Target, a cell entry (Mce) related family protein from Streptomycetaceae: MNANPFNLRVIEEFRANGGAVGGEFAGTPLLLLTTRGARSGELRTTPLVYLPDADGRPHVFALNGGAPVAPAWYHNLRAHPESLRVELGGDAFPARAVEVTDPAEYEELWRRQTAAEPKFAAFRERAGRAIPVVRLERRG

Starting nanobody (VHH): QLQLVESGGGLVQAGGSMRLSCAASGTIDAYIMGWHRQAPGKQRELVAKIDDEGLYYDDSVKGRFTISRDNTKNTVYLQMNSLKVEDTAVYYCAAVSEIRQTLIYWGQGTQVTVSS

A model of the two together, with the target as the first chain:
Amino acid sequence: MNANPFNLRVIEEFRANGGAVGGEFAGTPLLLLTTRGARSGELRTTPLVYLPDADGRPHVFALNGGAPVAPAWYHNLRAHPESLRVELGGDAFPARAVEVTDPAEYEELWRRQTAAEPKFAAFRERAGRAIPVVRLERRG
Amino acid sequence: QLQLVESGGGLVQAGGSMRLSCAASGTIDAYIMGWHRQAPGKQRELVAKIDDEGLYYDDSVKGRFTISRDNTKNTVYLQMNSLKVEDTAVYYCAAVSEIRQTLIYWGQGTQVTVSS
């Protein structure tokens, strides 16, 4: 199995409890993002913390803890954008990834995310790259 | 807070081998563990990692470097074989929470110098 055993336990709990995960994730907004591996072609499911906008649409930041490269899920969604699925709460749907490119919207999402989690500012600076902010929308 | 301490760096002749170790102060099973390097005047680059796609290696080290982890010792290793002068860099261990995205821990780095 290629998946992180910790992530597998989070996924199992998420699905069993309508999107709620306890412990260190109690009260944390989580979704599951399924992508097709850029190299393997295999489907992968990754739990991610997300930021909802005013309309409740989820956004995920390809911050990768401030690492100089984007996370695997971002590379996967760029390689296979037609294969995206999202689980949110008890709902599961095929998804479209929309990168936020409008500067005002991009900076507003960053402001809101940083207000909720102040460490985002330092990690953004440390990354040394433009950080994609991806809105996940129901397709169809 | 997770502390990461690298060891095993030093001077080695081209063609030689070296094994780096990264000891963590706590459990590492929640993290994607990886090795990065930074040569003088260059940006830090990913060398190898263990993630849900399996083992990843940069093309420049594929077939020569092997990443492994021992969760019982909370330690990650980088076995480097057939070393080249261009592998000269400071090597950093990293622990990344993909779920939280804001959580990465770095070691302070260990110098690897490959002489001709």

Numbering is sequential along each chain. The nanobody's CDR3 lies across a partly hydrophobic surface that includes target Phe25, Pro47, Phe120 and Phe123. CDR1 sits by target Phe6, and CDR2 by target Arg44. Every structure and outcome here is a computational prediction, and none comes from an assay.

Problem: What happens when binder Ala30 goes to Gly in CDR1 and Glu98 to Tyr in CDR3?

Solution: The variant underperforms in silico and is dropped. Ala30 rests against target Phe6, and Glu98 against target Thr46 and Trp73. The variant has no reliable pose, so its contacts cannot show which mutation is responsible.

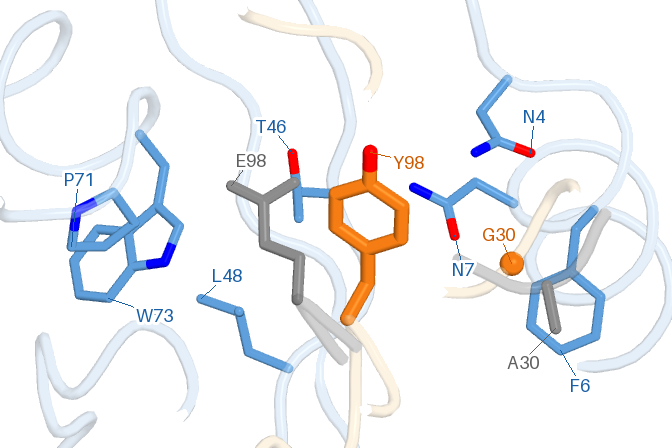
Ala30 to Gly and Glu98 to Tyr near target Phe6, Thr46 and Trp73, with old side chains gray, new ones orange and target residues blue. Only one of the repeated predictions is pictured each time, with dashes for its possible hydrogen bonds; only those that persist from model to model count as bonds in the text.

Problem: How does binder Glu98 to Gln fare alone?

Solution: Predicted affinity is about level, and the parent sequence stays. The amide trades contact with target Thr46 and Trp73 for hydrogen bonds to Asn4 and Asn7, suggesting that this position can do without a charge.

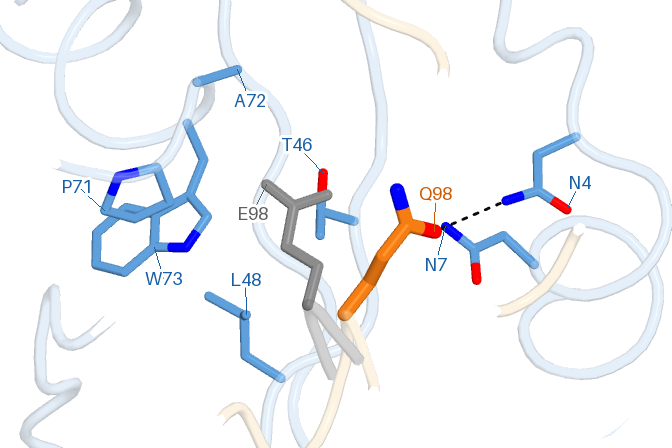
Glu98 to Gln among target Asn4, Asn7, Thr46 and Trp73.

Problem: What about binder Tyr56 to Glu in CDR2, with Glu98 to Ile?

Solution: The modelled interaction gets weaker, and neither is kept. Tyr56 only grazes target Arg39 beforehand, and the variant cannot be placed with confidence. Losing an aromatic ring at 56 or a polar tip at 98 could each matter.

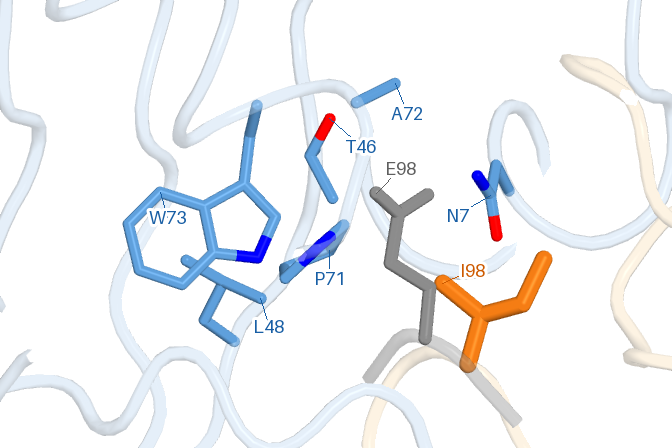
Glu98 to Ile near target Asn7, Thr46 and Trp73.

Problem: What follows from pairing binder Ala30 to Gly with Ile104 to Asp in CDR3?

Solution: Predicted affinity rises, and this becomes the parent sequence. Gly30 only brushes target Phe6. Asp104 loses isoleucine's contact with target Gly65, keeps Phe123 and forms a salt bridge with Arg126. Binder Asp52 and Glu98 gain hydrogen bonds to target Asn4 and Asn7, perhaps because glycine lets the loops settle differently. This pairing cannot separate the two effects.

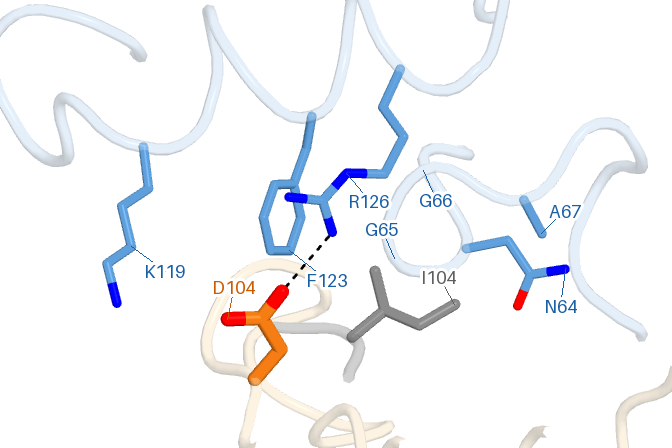
Ile104 to Asp beside target Gly65, Phe123 and Arg126.

Problem: How does the binder respond to Asp29 to Ile and Gly30 to Tyr, both in CDR1?

Solution: It is far less likely to bind, by the model, and both are discarded. In the parent sequence, Asp29 touches target Pro5. No dependable pose emerges, so crowding of target Asn4, Phe6 and Asn7 by the tyrosine is only a possibility.

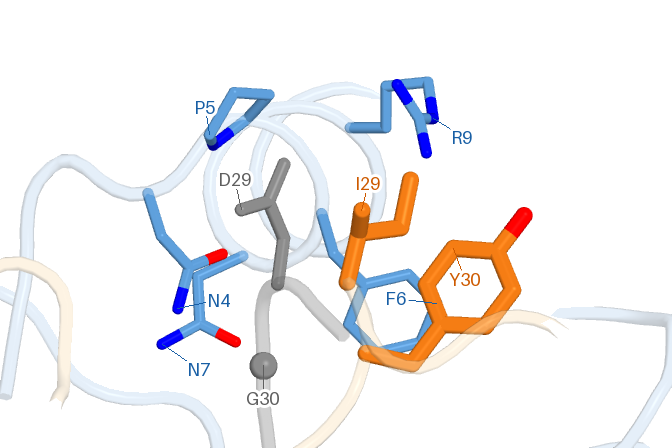
Asp29 to Ile and Gly30 to Tyr by target Asn4, Pro5 and Phe6.

Problem: What does binder Gln101 to His do in CDR3?

Solution: The prediction hardly moves, and Gln101 stays. Glutamine hydrogen-bonds to the backbone of target Phe61, Leu63 and Asn64, whereas histidine lies against Leu63, Asn64 and Gly65. New contacts with target Glu24 and Glu117 may offset the lost bonds, which include the Arg126 salt bridge.

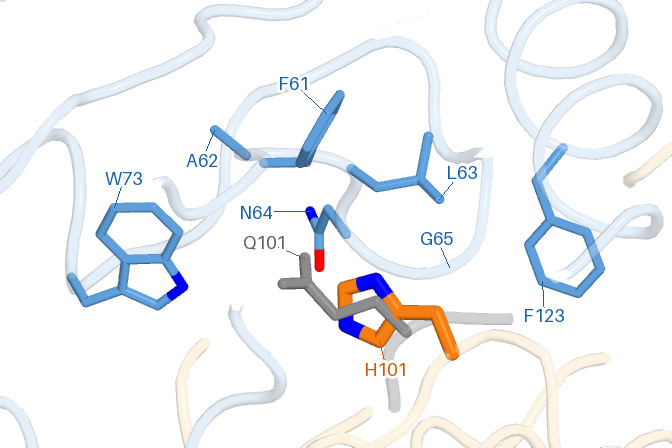
Gln101 to His along target Phe61 to Gly65.

Problem: Where do binder Ile99 to Trp and Thr102 to Val, both in CDR3, lead?

Solution: Predicted affinity falls sharply, so the parent sequence stands. Ile99 nestles among target Phe6, Val10, Phe25 and Pro47, while Thr102 hydrogen-bonds to target Glu117. Tryptophan may overfill that pocket and valine lacks the hydroxyl, but there is no trustworthy pose to check either idea.

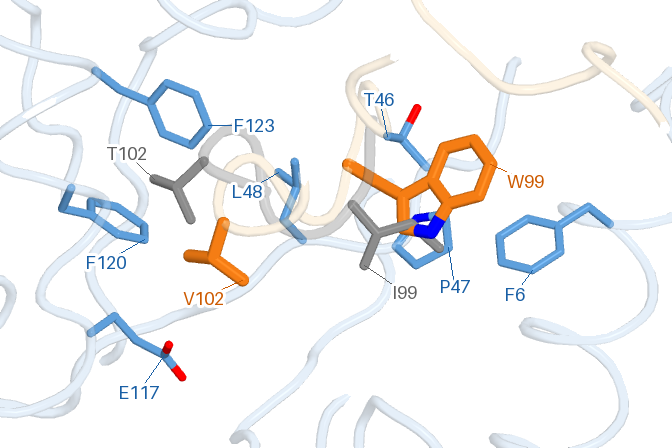
Ile99 to Trp and Thr102 to Val with target Phe6, Pro47, Glu117 and Phe120.

Problem: What is the effect of binder Asp52 to Gln in CDR2, with Gln101 to Val?

Solution: The pair underperforms in silico and is set aside. Gln52 still touches target Asn4 but loses the hydrogen bond. Val101 still touches target Leu63, but its side chain cannot bond to the backbone there. Either polar loss could contribute.

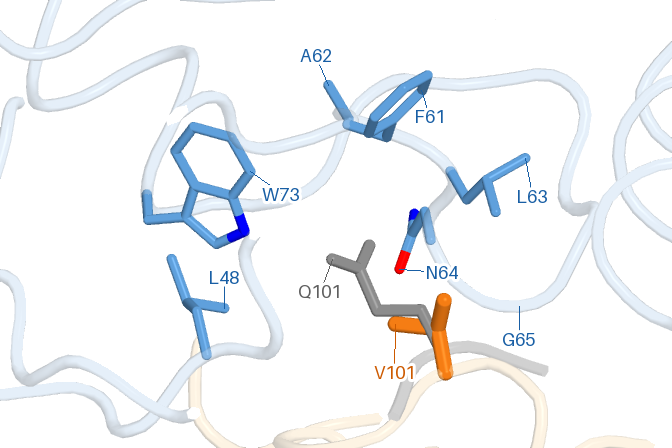
Gln101 to Val by target Phe61, Leu63 and Asn64.

Problem: How do binder Lys49 to Ser and Asp51 to Glu, both in CDR2, fare?

Solution: The modelled interaction gets much stronger, and both are carried forward. Ser49 gives up lysine's contact with target Ala67. Asp51 has no steady partner, but Glu51, one methylene longer, touches target Ala72 and hydrogen-bonds to its backbone. That reach is a plausible cause, though serine may contribute.

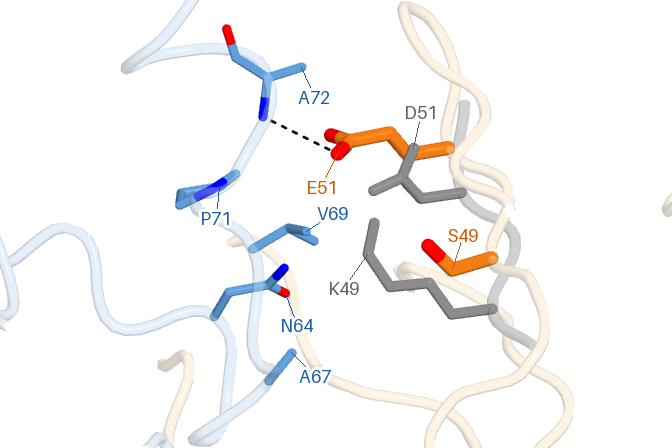
Lys49 to Ser and Asp51 to Glu near target Ala67 and Ala72.

Problem: What comes of binder Asp29 to Arg with Ile99 to Val?

Solution: The variant underperforms by a wide margin in silico and is dropped. Arg29 keeps target Pro5 but loses Asn4. The shorter Val99 holds its backbone bond to target Val49 but no longer reaches Phe6 or Val10, and binder Glu51 loses target Ala72. An underfilled pocket may be part of the cost.

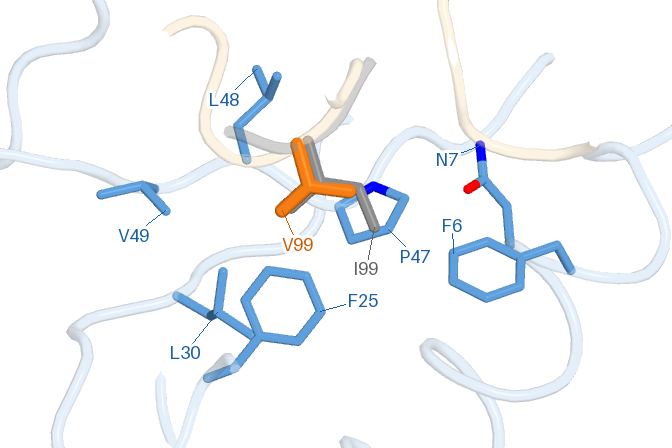
Ile99 to Val among target Phe6, Phe25, Pro47 and Val49.

Problem: What if the binder takes Asp104 to Ile, its starting residue?

Solution: The variant is more likely to bind, by the model, and becomes the parent sequence. Isoleucine gives up the salt bridge to target Arg126 and lies against both Gly65 and Phe123. Nonpolar contact seems worth more here than a charge pair, which must compete with water. The earlier paired gain therefore probably comes from Gly30, although CDR2 has changed since.

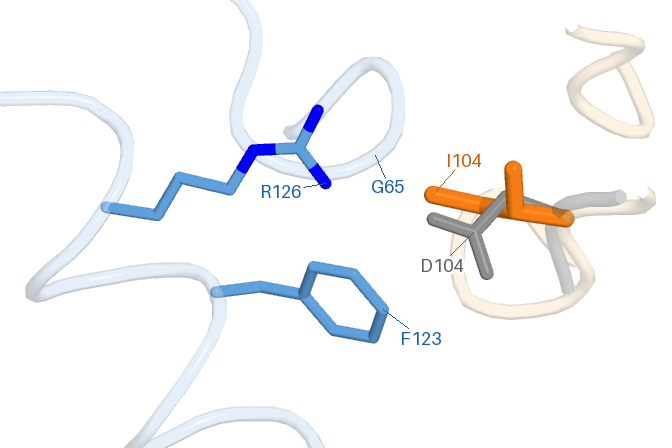
Asp104 to Ile beside target Gly65, Phe123 and Arg126.

Problem: How does binder Tyr56 to Ile compare?

Solution: Predicted affinity falls steeply, and tyrosine stays. Its ring covers target Pro68 and Val69, whereas isoleucine reaches only Val69. Hydrogen bonds to target Ser40, Thr28 and Phe61 also disappear. Aromatic rings stack well on proline, and this one may steady the wider interface.

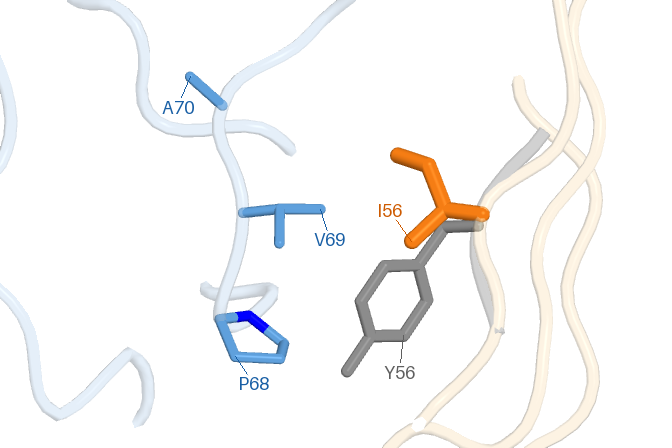
Tyr56 to Ile next to target Pro68 and Val69.

Problem: What results from binder Asp29 to Tyr with Glu51 to Asp?

Solution: The modelled interaction gets much weaker, and neither is retained. Tyr29 meets target Asn4 and Pro5 as aspartate does, but Asp51 scarcely reaches target Ala72 and loses the hydrogen bond. The contacts point toward position 51 without isolating it.

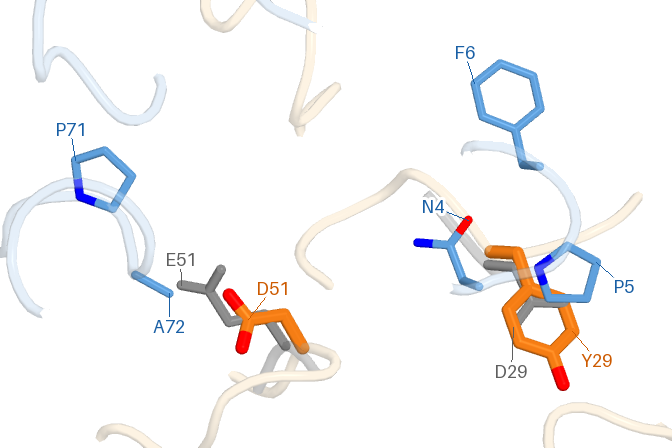
Asp29 to Tyr and Glu51 to Asp with target Asn4, Pro5 and Ala72.

Problem: And binder Glu51 to Asp with Thr102 to Val?

Solution: By the model, binding is far less likely, so the parent sequence holds. Asp51 loses target Ala72. Val102 remains against target Phe120 and Phe123 but cannot hydrogen-bond to Glu117. The shorter acid is again suspect, though the missing hydroxyl may also count.

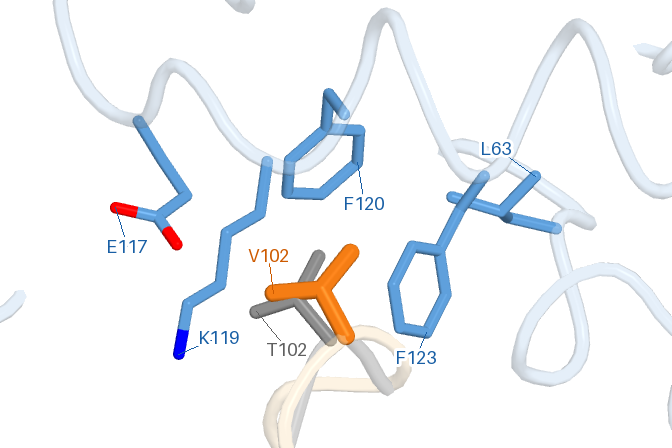
Thr102 to Val among target Glu117, Phe120 and Phe123.

Problem: What do binder Arg100 to Met and Leu103 to Lys do in CDR3?

Solution: The variant performs about equally in silico and is not adopted. Met100 exchanges arginine's hydrogen bonds to target Thr28 and the Glu24 backbone for contact with Phe25. Lys103 forms a salt bridge with target Glu24, which leucine only skims. The gains and losses may cancel.

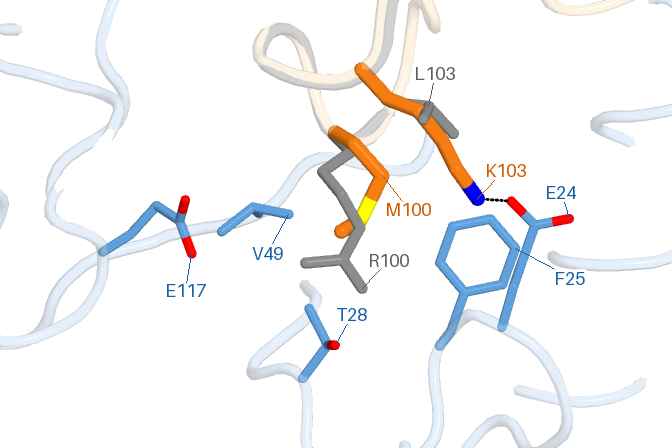
Arg100 to Met and Leu103 to Lys near target Glu24, Phe25 and Thr28.

Problem: What happens with binder Glu53 to Arg in CDR2?

Solution: Predicted affinity falls a long way, and glutamate stays. Glu53 hydrogen-bonds to target Ser40 and pairs with Arg44. Arginine finds a salt bridge to target Glu42 but puts a positive charge beside Arg44, which probably outweighs it.

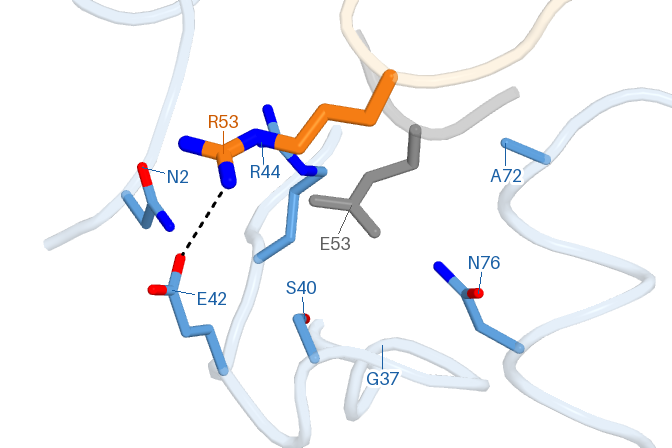
Glu53 to Arg by target Ser40, Glu42 and Arg44.

The best variant in the series carries Ala30 to Gly, Lys49 to Ser and Asp51 to Glu. It far outperforms the starting nanobody in silico, and its interface is predicted with confidence.

Its sequence: QLQLVESGGGLVQAGGSMRLSCAASGTIDGYIMGWHRQAPGKQRELVASIEDEGLYYDDSVKGRFTISRDNTKNTVYLQMNSLKVEDTAVYYCAAVSEIRQTLIYWGQGTQVTVSS

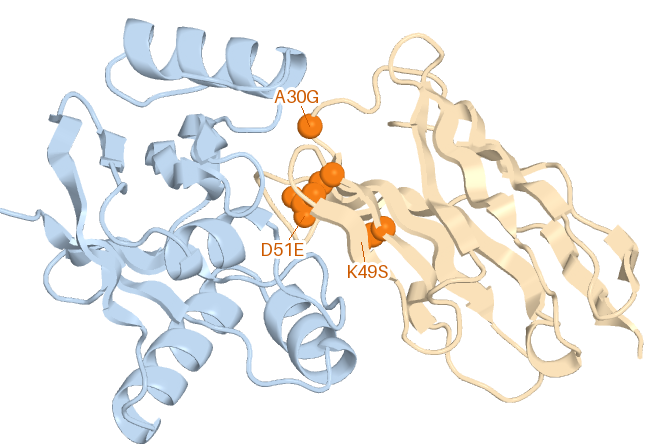
The whole complex, target pale blue and binder pale orange, with side chains that differ from the start as orange spheres.

Against this target, the predictions favor a CDR3 that combines fitted hydrophobic side chains with polar anchors. Binder Ile99 fills the pocket around target Phe6 and Phe25, and Ile104 covers target Gly65 and Phe123. Binder Gln101 and Thr102 bond to the target backbone and Glu117, respectively. Glutamine at 98, histidine at 101 and the Met100 and Lys103 pair are tolerated.

In CDR2, they favor Glu51, alongside Ser49, to reach target Ala72, an acid at 53 facing target Arg44, and an aromatic ring at 56 over target Pro68. In CDR1, they favor Asp29 and Gly30 beside target Asn4 and Pro5.

The clearest things to avoid in the binder are a positive charge at 53 and loss of the ring at 56, followed by aspartate at 104. On the evidence of paired mutations only, the predictions also disfavor replacing Asp29, adding bulk at 30, shortening Glu51, resizing Ile99, and putting hydrophobic side chains at 98, 101 or 102.